The target is SoxS, a protein from Paracoccus. The site is a largely helical surface bordered by a strand and neighboring loops, and the binder is a nanobody, numbered sequentially along its chain.

Target sequence: MGAAAVMLPLGVRAAPPSGWRLMMVESPACHHCRAWHAQIGPGYAASAAGRAAPILHVDVDGPYPDGLALARRPWITPTFVLLSDGSEAGRIEGYVGQRYFYPVLEEMMRGAGLTLGA

Starting nanobody: QVQLQESGGGLVQAGGSLRLSCAASGSISSSKVFGWYRQAPGKQREFVAISFGDESDEAGSVKGRFTISRDNAKNTVYLQMNSLEPEDTAVYYCNVFVDHNQYWGQGTQVTVSA

This is the structural model for those sequences.
């Protein structure tokens, strides 16, 4: 009686991304996405925001991670969705440029209840 | 929930000026972040200007010509556009962050003739 095998795969595959994550929804043809990758991308993981909410890159046309609860499907690229255990806690539609990317992101994070270590 | 309404767009000759207004239905006094974006036909929506706290900045293509400001008493954000060029022709959108949500207006058309 091998009933146990049926239950394990479903639970593991269904789990959304855990913790705080920043989902960047982008496309190859997106000029502003390329600007972000050139200006912010190399330093993001080491930043206060990046340590608090590790980046997750997703093509606007999918596939999206399983189990997300988004307010609406992203359509502008880039769109940055702050996720808390797979649920949308806020979003930034568009790229404000190198100077204010972090200030804007961190203001959204604070408003959503994410405590930054800085 | 905040609703935004842009106004002040129209047809203007090159070299002219316009002031766009963005009126909010709810209070924006607690928001630190306001922005203006624009979208020309066949192009992606692009950053124009941002206000963060008591600081501001503009995209390189409009630097020195456009100025963002706000009037909390009127619940309104402004974009002063001077020395307009035909390349500034676009639909202009304002946005604000309230709490952790970004809100957009429906846009106002600016057309700059040679």
């Amino acid at each position: 009686m091998g009933a146990a095998a049926v239950m394990l795969p479903l639970g593991v595959r269904a789990a959304p991304p855990s913790g705080w994550r920043l989902m960047m929804v982008e496309s190859p043809a997106c000029h502003h996405c390329r600007a972000w990758h050139a200006q912010i991308g190399p330093g993001y993981a080491a930043s206060a925001a990046g340590r608090a909410a590790p980046i997750l890159h997703v093509d606007v046309d999918g596939p999206y991670p399983d189990g997300l609860a988004l307010a609406r499907r992203p359509w502008i690229t880039p769109t940055f969705v702050l996720l808390s255990d797979g649920s949308e806690a806020g979003r930034i539609e568009g790229y404000v440029g190198q100077r204010y990317f972090y200030p804007v992101l961190e203001e959204m994070m604070r408003g959503a209840g994410l405590t930054l270590g800085a | 929930q905040v609703q935004l309404q842009e106004s002040g767009g129209g047809l203007v000759q090159a070299g002219g000026s316009l002031r766009l207004s963005c009126a909010a239905s709810g209070s924006i006094s607690s928001s630190k972040v306001f922005g203006w974006y624009r979208q020309a036909p066949g192009k992606q929506r692009e950053f124009v200007a941002i206000s963060f706290g008591d600081e501001s900045d503009e995209a390189g293509s409009v630097k020195g010509r456009f100025t963002i400001s706000r009037d909390n008493a009127k619940n309104t954000v402004y974009l002063q556009m001077n020395s307009l060029e035909p390349e500034d022709t676009a639909v202009y959108y304002c946005n604000v962050f309230v709490d952790h949500n970004q809100y957009w207006g429906q846009g106002t058309q600016v057309t700059v003739s040679a």

All structures and effects here come from computation, and none has been confirmed by experiment. At the start, the nanobody's CDR2 sits against target Val96, Arg99 and Tyr100, and CDR1 meets target Val104 and Glu107. CDR3 spans the target strand from Ala89 to Glu93 and the helix around Met108. Each trial is compared with the reference, the best design so far.

The first trial changes CDR3 phenylalanine 97 to leucine, and the design ranks better. The ring lay against target Ile92, Val104 and Met108. Leucine keeps Ile92 and Met108 and trades Val104 for Glu107, suggesting that a smaller, branched hydrophobic group fits more comfortably between strand and helix. This becomes the reference.

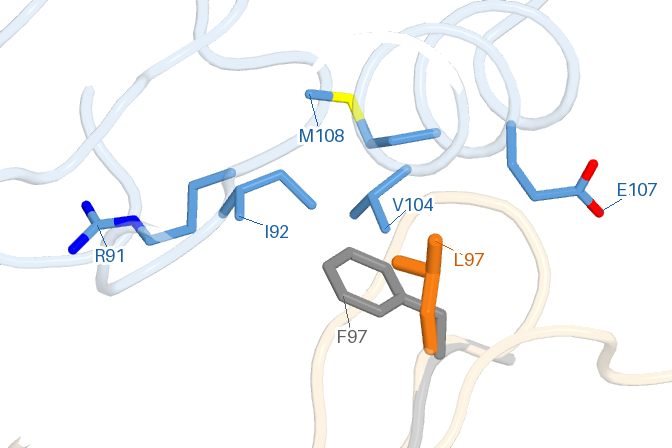
Phenylalanine 97 to leucine near target Ile92, Val104, Glu107 and Met108, with the old side chain gray, the new one orange and target residues blue. Here and below, any dashes link polar atoms that lie close in one sampled model; the text goes by what most predictions agree on, which may be fewer bonds.

With aspartate 57 to asparagine in CDR2, predicted affinity decreases sharply. Both side chains rest on target Tyr100, and binder His100 even gains a hydrogen bond to the target's Ala89 backbone. The contacts do not explain the drop, and aspartate stays.

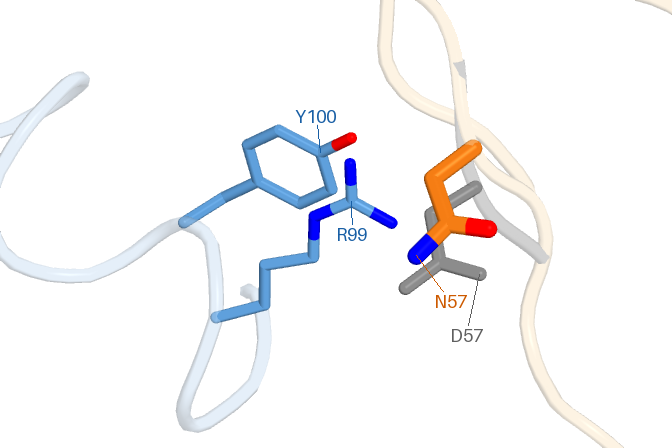
Aspartate 57 to asparagine beside target Arg99 and Tyr100.

Aspartate 57 to glycine, together with histidine 100 to arginine in CDR3, outperforms the reference in silico. Glycine only grazes target Tyr100, but the backbone of neighboring Ser56 now hydrogen-bonds to it. Arginine gives up histidine's contacts with target Gly90 and Met108, stays against Gly111 and Ala112, and hydrogen-bonds to the backbone of Ala89 instead of Gly111. Neither substitution can be credited alone, and both are carried forward.

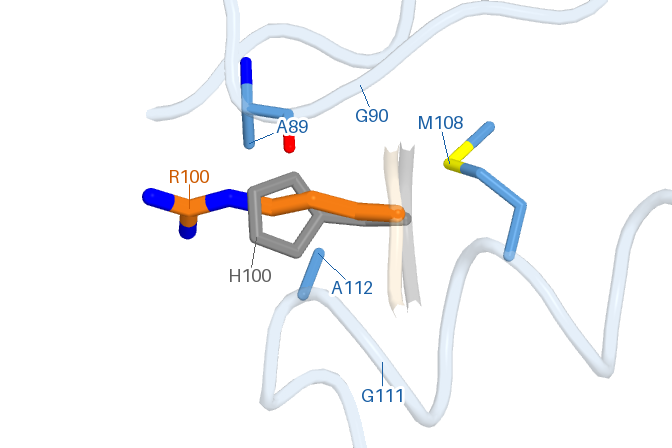
Histidine 100 to arginine among target Ala89, Gly90, Met108, Gly111 and Ala112.

Changing glycine 57 to alanine gives a much poorer predicted binder. The added methyl finds no lasting partner, while binder Ser56 loses its hydrogen bond to target Tyr100 and framework Gln44 loses one to target Thr77. Glycine may permit a backbone shape that even a small side chain disfavors.

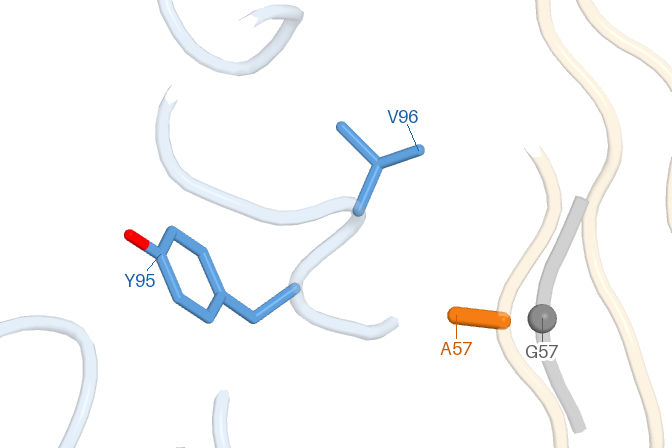
Glycine 57 to alanine near target Tyr95 and Val96, with the old binder laid onto the new pose.

Phenylalanine 52 to tyrosine and serine 56 to tyrosine, both in CDR2, together rank worse. Tyr52 holds target Tyr100 and Pro103 but loses Val104, and Tyr56 keeps the backbone hydrogen bond. Binder Glu55 stops leaning on target Tyr100, while framework Trp104 settles against target Glu93. The added bulk may shift the loop, though either substitution could be responsible.

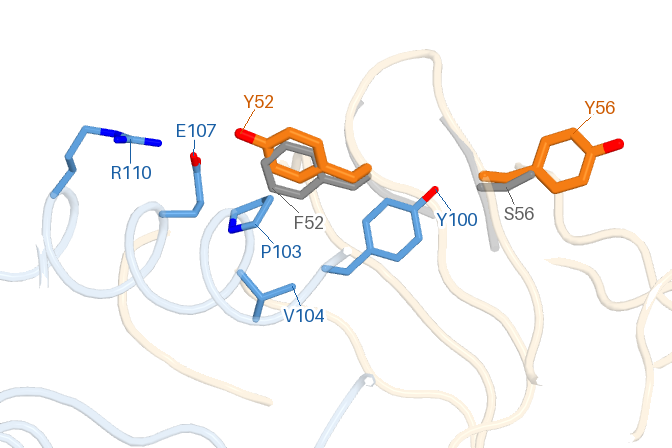
Phenylalanine 52 to tyrosine and serine 56 to tyrosine near target Tyr100, Pro103 and Val104.

Computed binding goes down steeply with glycine 57 to tyrosine. The new ring lies against target Tyr100, yet the Ser56 backbone bond disappears, as it does with alanine. Loop shape seems to matter more here than added contact surface, so the reference keeps glycine.

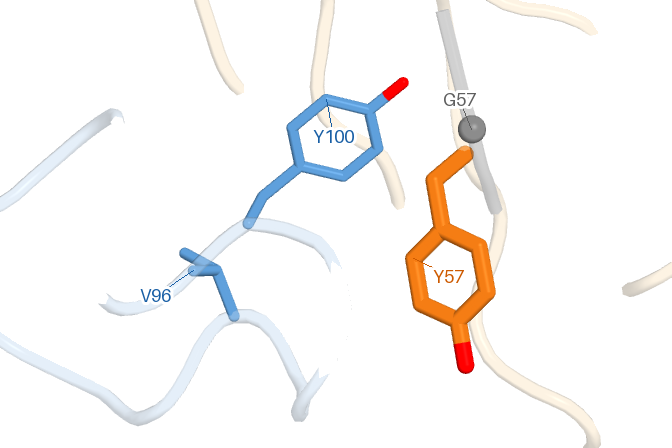
Glycine 57 to tyrosine beside target Val96 and Tyr100.

Leucine 97 to lysine underperforms by a wide margin in silico. Lysine touches target Val104 in place of Ile92, Glu107 and Met108. Binder Arg100 and Gln102 lose their hydrogen bonds to the target strand, which a new bond from framework Glu46 to target His32 does not offset. A charge is probably costly on this largely nonpolar patch.

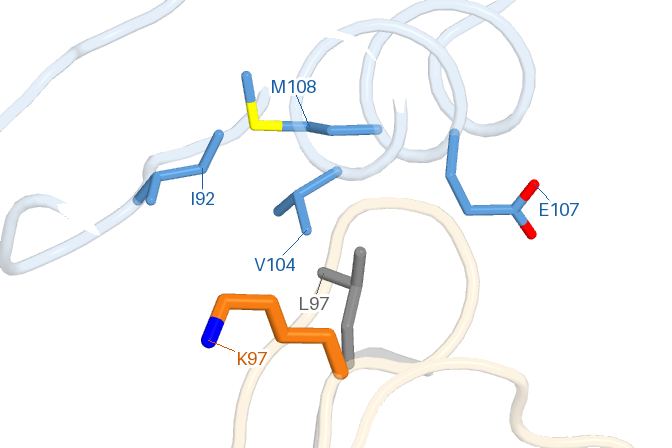
Leucine 97 to lysine among target Ile92, Val104, Glu107 and Met108.

For arginine 100 to leucine, predicted affinity decreases greatly. Leucine sits against target Met108, Gly111 and Ala112, but its side chain cannot donate a hydrogen bond to the Ala89 backbone. Binder Leu97 also leaves target Ile92, and Glu55 leaves target Tyr100, so arginine may help set the whole pose.

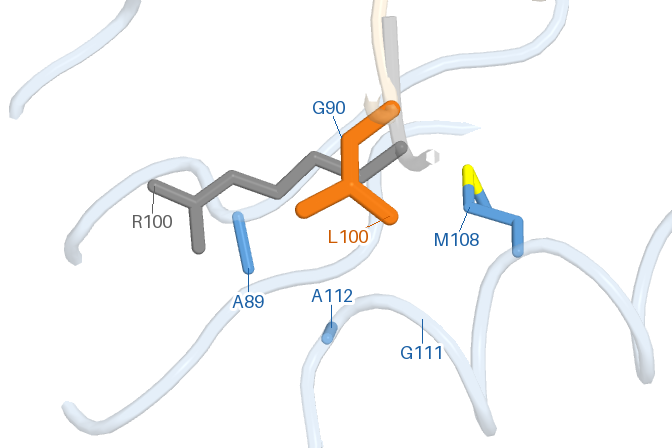
Arginine 100 to leucine near target Ala89, Met108, Gly111 and Ala112.

Serine 56 to valine with leucine 97 to glutamine makes a poorer predicted binder. Valine preserves the backbone bond to target Tyr100. Glutamine exchanges leucine's packing for a hydrogen bond to the target's Val104 backbone. Binder Asp99 gains a salt bridge to target Arg110, while Gln102 no longer rests on target Glu93. Lost hydrophobic contact is a plausible cause, but the pair leaves this unresolved.

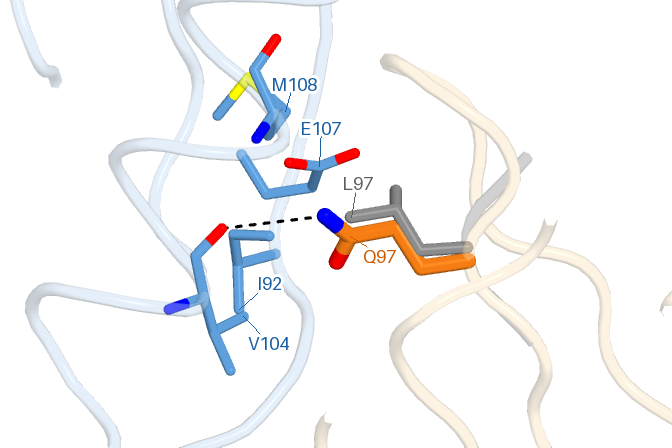
Leucine 97 to glutamine near target Ile92, Val104, Glu107 and Met108.

In CDR2, glutamate 55 to leucine ranks far worse. Glutamate forms a salt bridge with target Arg99 and both hydrogen-bonds to and lies against target Tyr100. Leucine keeps only the nonpolar contact. Although binder Arg100 gains a backbone bond to target Arg91, Phe52 and Leu97 lose part of their packing. The carboxylate appears to anchor this end of the interface.

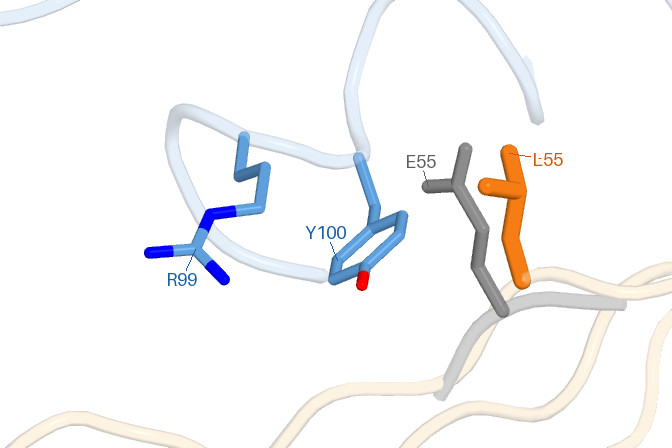
Glutamate 55 to leucine beside target Arg99 and Tyr100.

When the substitution is glutamate 55 to tyrosine, computed binding goes down heavily. Tyrosine makes no stable contact with the target. Binder Phe52 slips off target Tyr100 and meets Glu107, and Leu97 loses target Ile92 and Glu107. A hydroxyl on a bulky ring seems a poor stand-in for the negative charge, and glutamate remains.

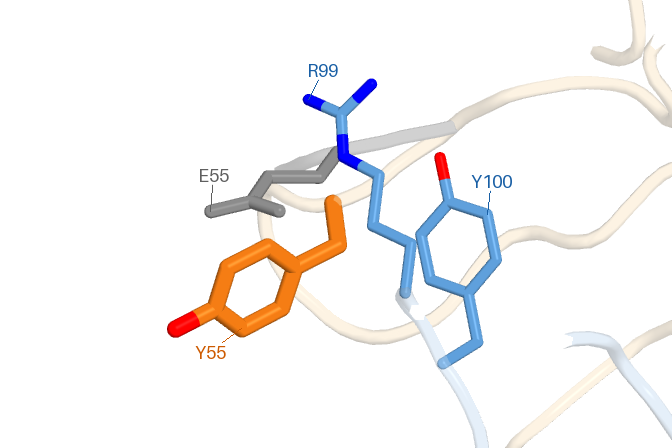
Glutamate 55 to tyrosine beside target Arg99 and Tyr100.

Isoleucine 50 to asparagine, also in CDR2, strongly underperforms in silico. Isoleucine nestles against target Val96 and Tyr100, a surface suited to a nonpolar side chain. With asparagine the nanobody cannot be placed reliably, so its new contacts are unknown.

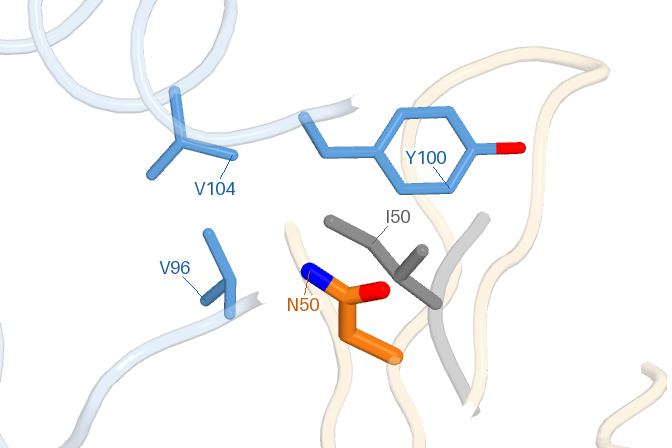
Isoleucine 50 to asparagine near target Val96, Tyr100 and Val104.

Combining phenylalanine 52 to isoleucine with arginine 100 to methionine yields a far poorer predicted binder. Isoleucine retains the ring's partners, target Tyr100, Pro103 and Val104. Methionine keeps target Gly111 and Ala112 but loses Ala89, while binder Glu55 and Leu97 leave target Tyr100 and Ile92, respectively. This echoes leucine at position 100, although Ile52 may contribute.

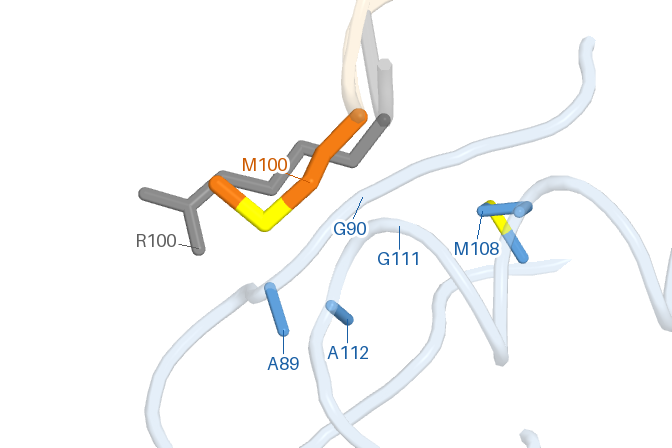
Arginine 100 to methionine near target Ala89, Gly111 and Ala112.

Predicted affinity decreases markedly with glutamine 102 to leucine in CDR3. Both residues lie on target Ile92 and Glu93, but only glutamine hydrogen-bonds to the Glu93 backbone. Binder Glu46, Phe52 and Leu97 also lose packing, and Lys32 approaches the similarly charged target Arg110. The exposed strand likely needs a polar partner.

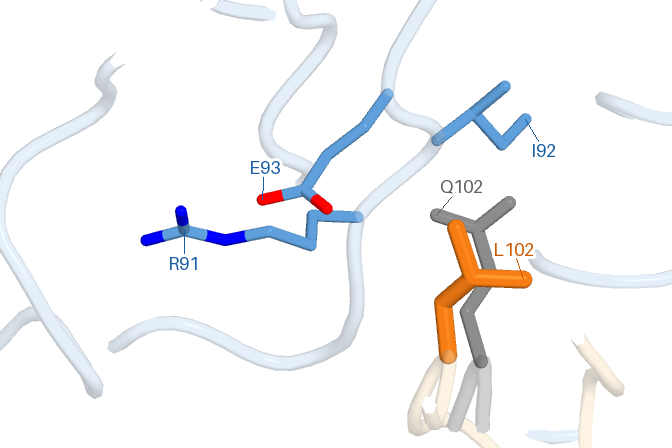
Glutamine 102 to leucine along target Arg91, Ile92 and Glu93.

The design with phenylalanine 52 to serine ranks much worse. Serine still touches target Tyr100 but no longer reaches Pro103 or Val104. Binder Val33 loses target Val104, Glu55 loses its hydrogen bond to target Tyr100, and Leu97 loses target Ile92. A small polar group probably leaves this hydrophobic helix face poorly covered.

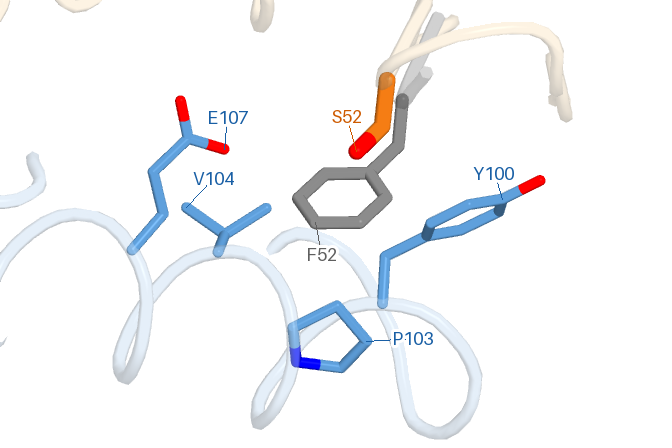
Phenylalanine 52 to serine near target Tyr100, Pro103 and Val104.

Computed binding goes up with aspartate 99 to serine in CDR3. Aspartate only brushes target Glu107, Met108 and Gly111, whereas serine hydrogen-bonds to the Gly111 backbone. A small neutral donor may suit the end of this helix better than an acid near Glu107, even though binder Lys32 now sits close to target Arg110. This design becomes the reference.

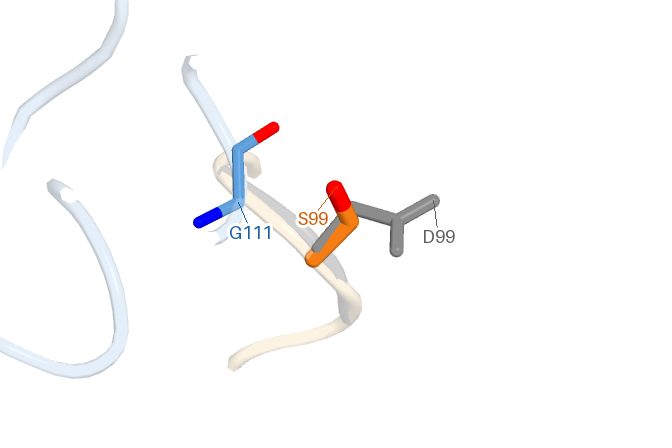
Aspartate 99 to serine beside target Gly111.

Leucine 97 to tryptophan ranks far below the reference. The large ring keeps target Ile92 but loses Glu107 and Met108, and binder Ser99 and Arg100 both come away from target Gly111. Together with leucine's advantage over phenylalanine, this suggests limited room for aromatic groups.

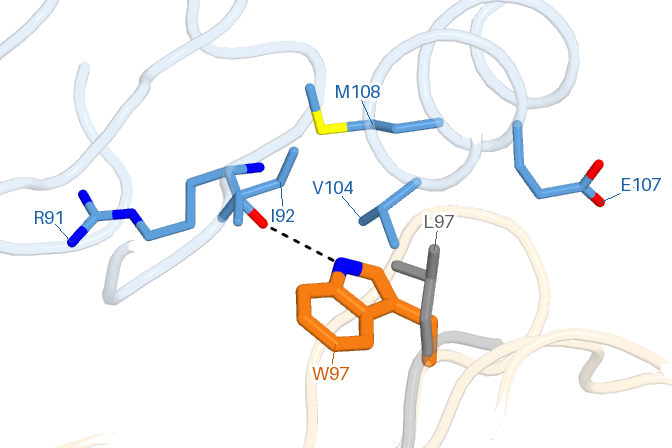
Leucine 97 to tryptophan among target Ile92, Val104, Glu107 and Met108.

With isoleucine 50 to valine, predicted affinity decreases. The shorter side chain still meets target Tyr100 but not Val96, and easing the closeness of binder Lys32 to target Arg110 does not compensate. The position appears to need reach as well as nonpolar character, so isoleucine stays.

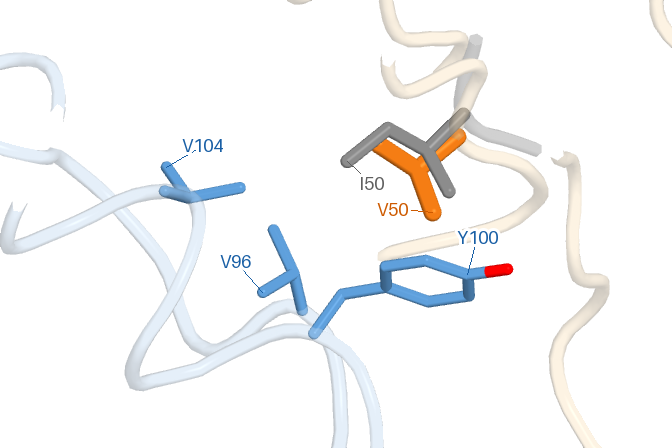
Isoleucine 50 to valine near target Val96, Tyr100 and Val104.

The best design overall carries aspartate 57 to glycine, phenylalanine 97 to leucine, aspartate 99 to serine and histidine 100 to arginine. It ranks far better than the starting nanobody, and its interface is predicted with confidence.

Final nanobody: QVQLQESGGGLVQAGGSLRLSCAASGSISSSKVFGWYRQAPGKQREFVAISFGDESGEAGSVKGRFTISRDNAKNTVYLQMNSLEPEDTAVYYCNVLVSRNQYWGQGTQVTVSA

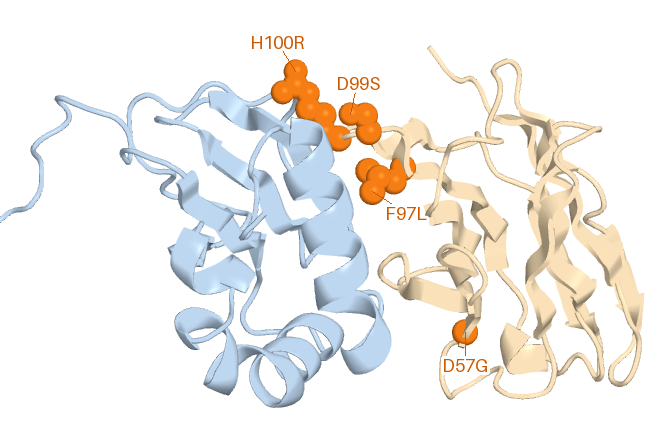
The final complex, with the target pale blue, the binder pale orange and the side chains that differ from the start as orange spheres.

Against SoxS, the predictions favor a well-fitted hydrophobic center with polar anchors at its edges. Binder Ile50 covers target Val96 and Tyr100, Phe52 covers target Tyr100, Pro103 and Val104, and the medium-sized Leu97 fits between target Ile92 and Met108. CDR1 Lys32 and Val33 and several framework residues add contacts, but their importance is untested.

At one edge, the predictions favor an acid at binder position 55 facing target Arg99 and Tyr100, with glycine at 57 apparently letting the Ser56 backbone reach that same tyrosine. At the other, they favor hydrogen bonds to the target backbone, from binder Ser99 to Gly111, Arg100 to Ala89 and Gln102 to Glu93. They disfavor nonpolar replacements at binder positions 55, 100 and 102, smaller or small polar residues in place of Ile50, serine at 52, a side chain added to Gly57, and a positive charge or bulky ring at 97.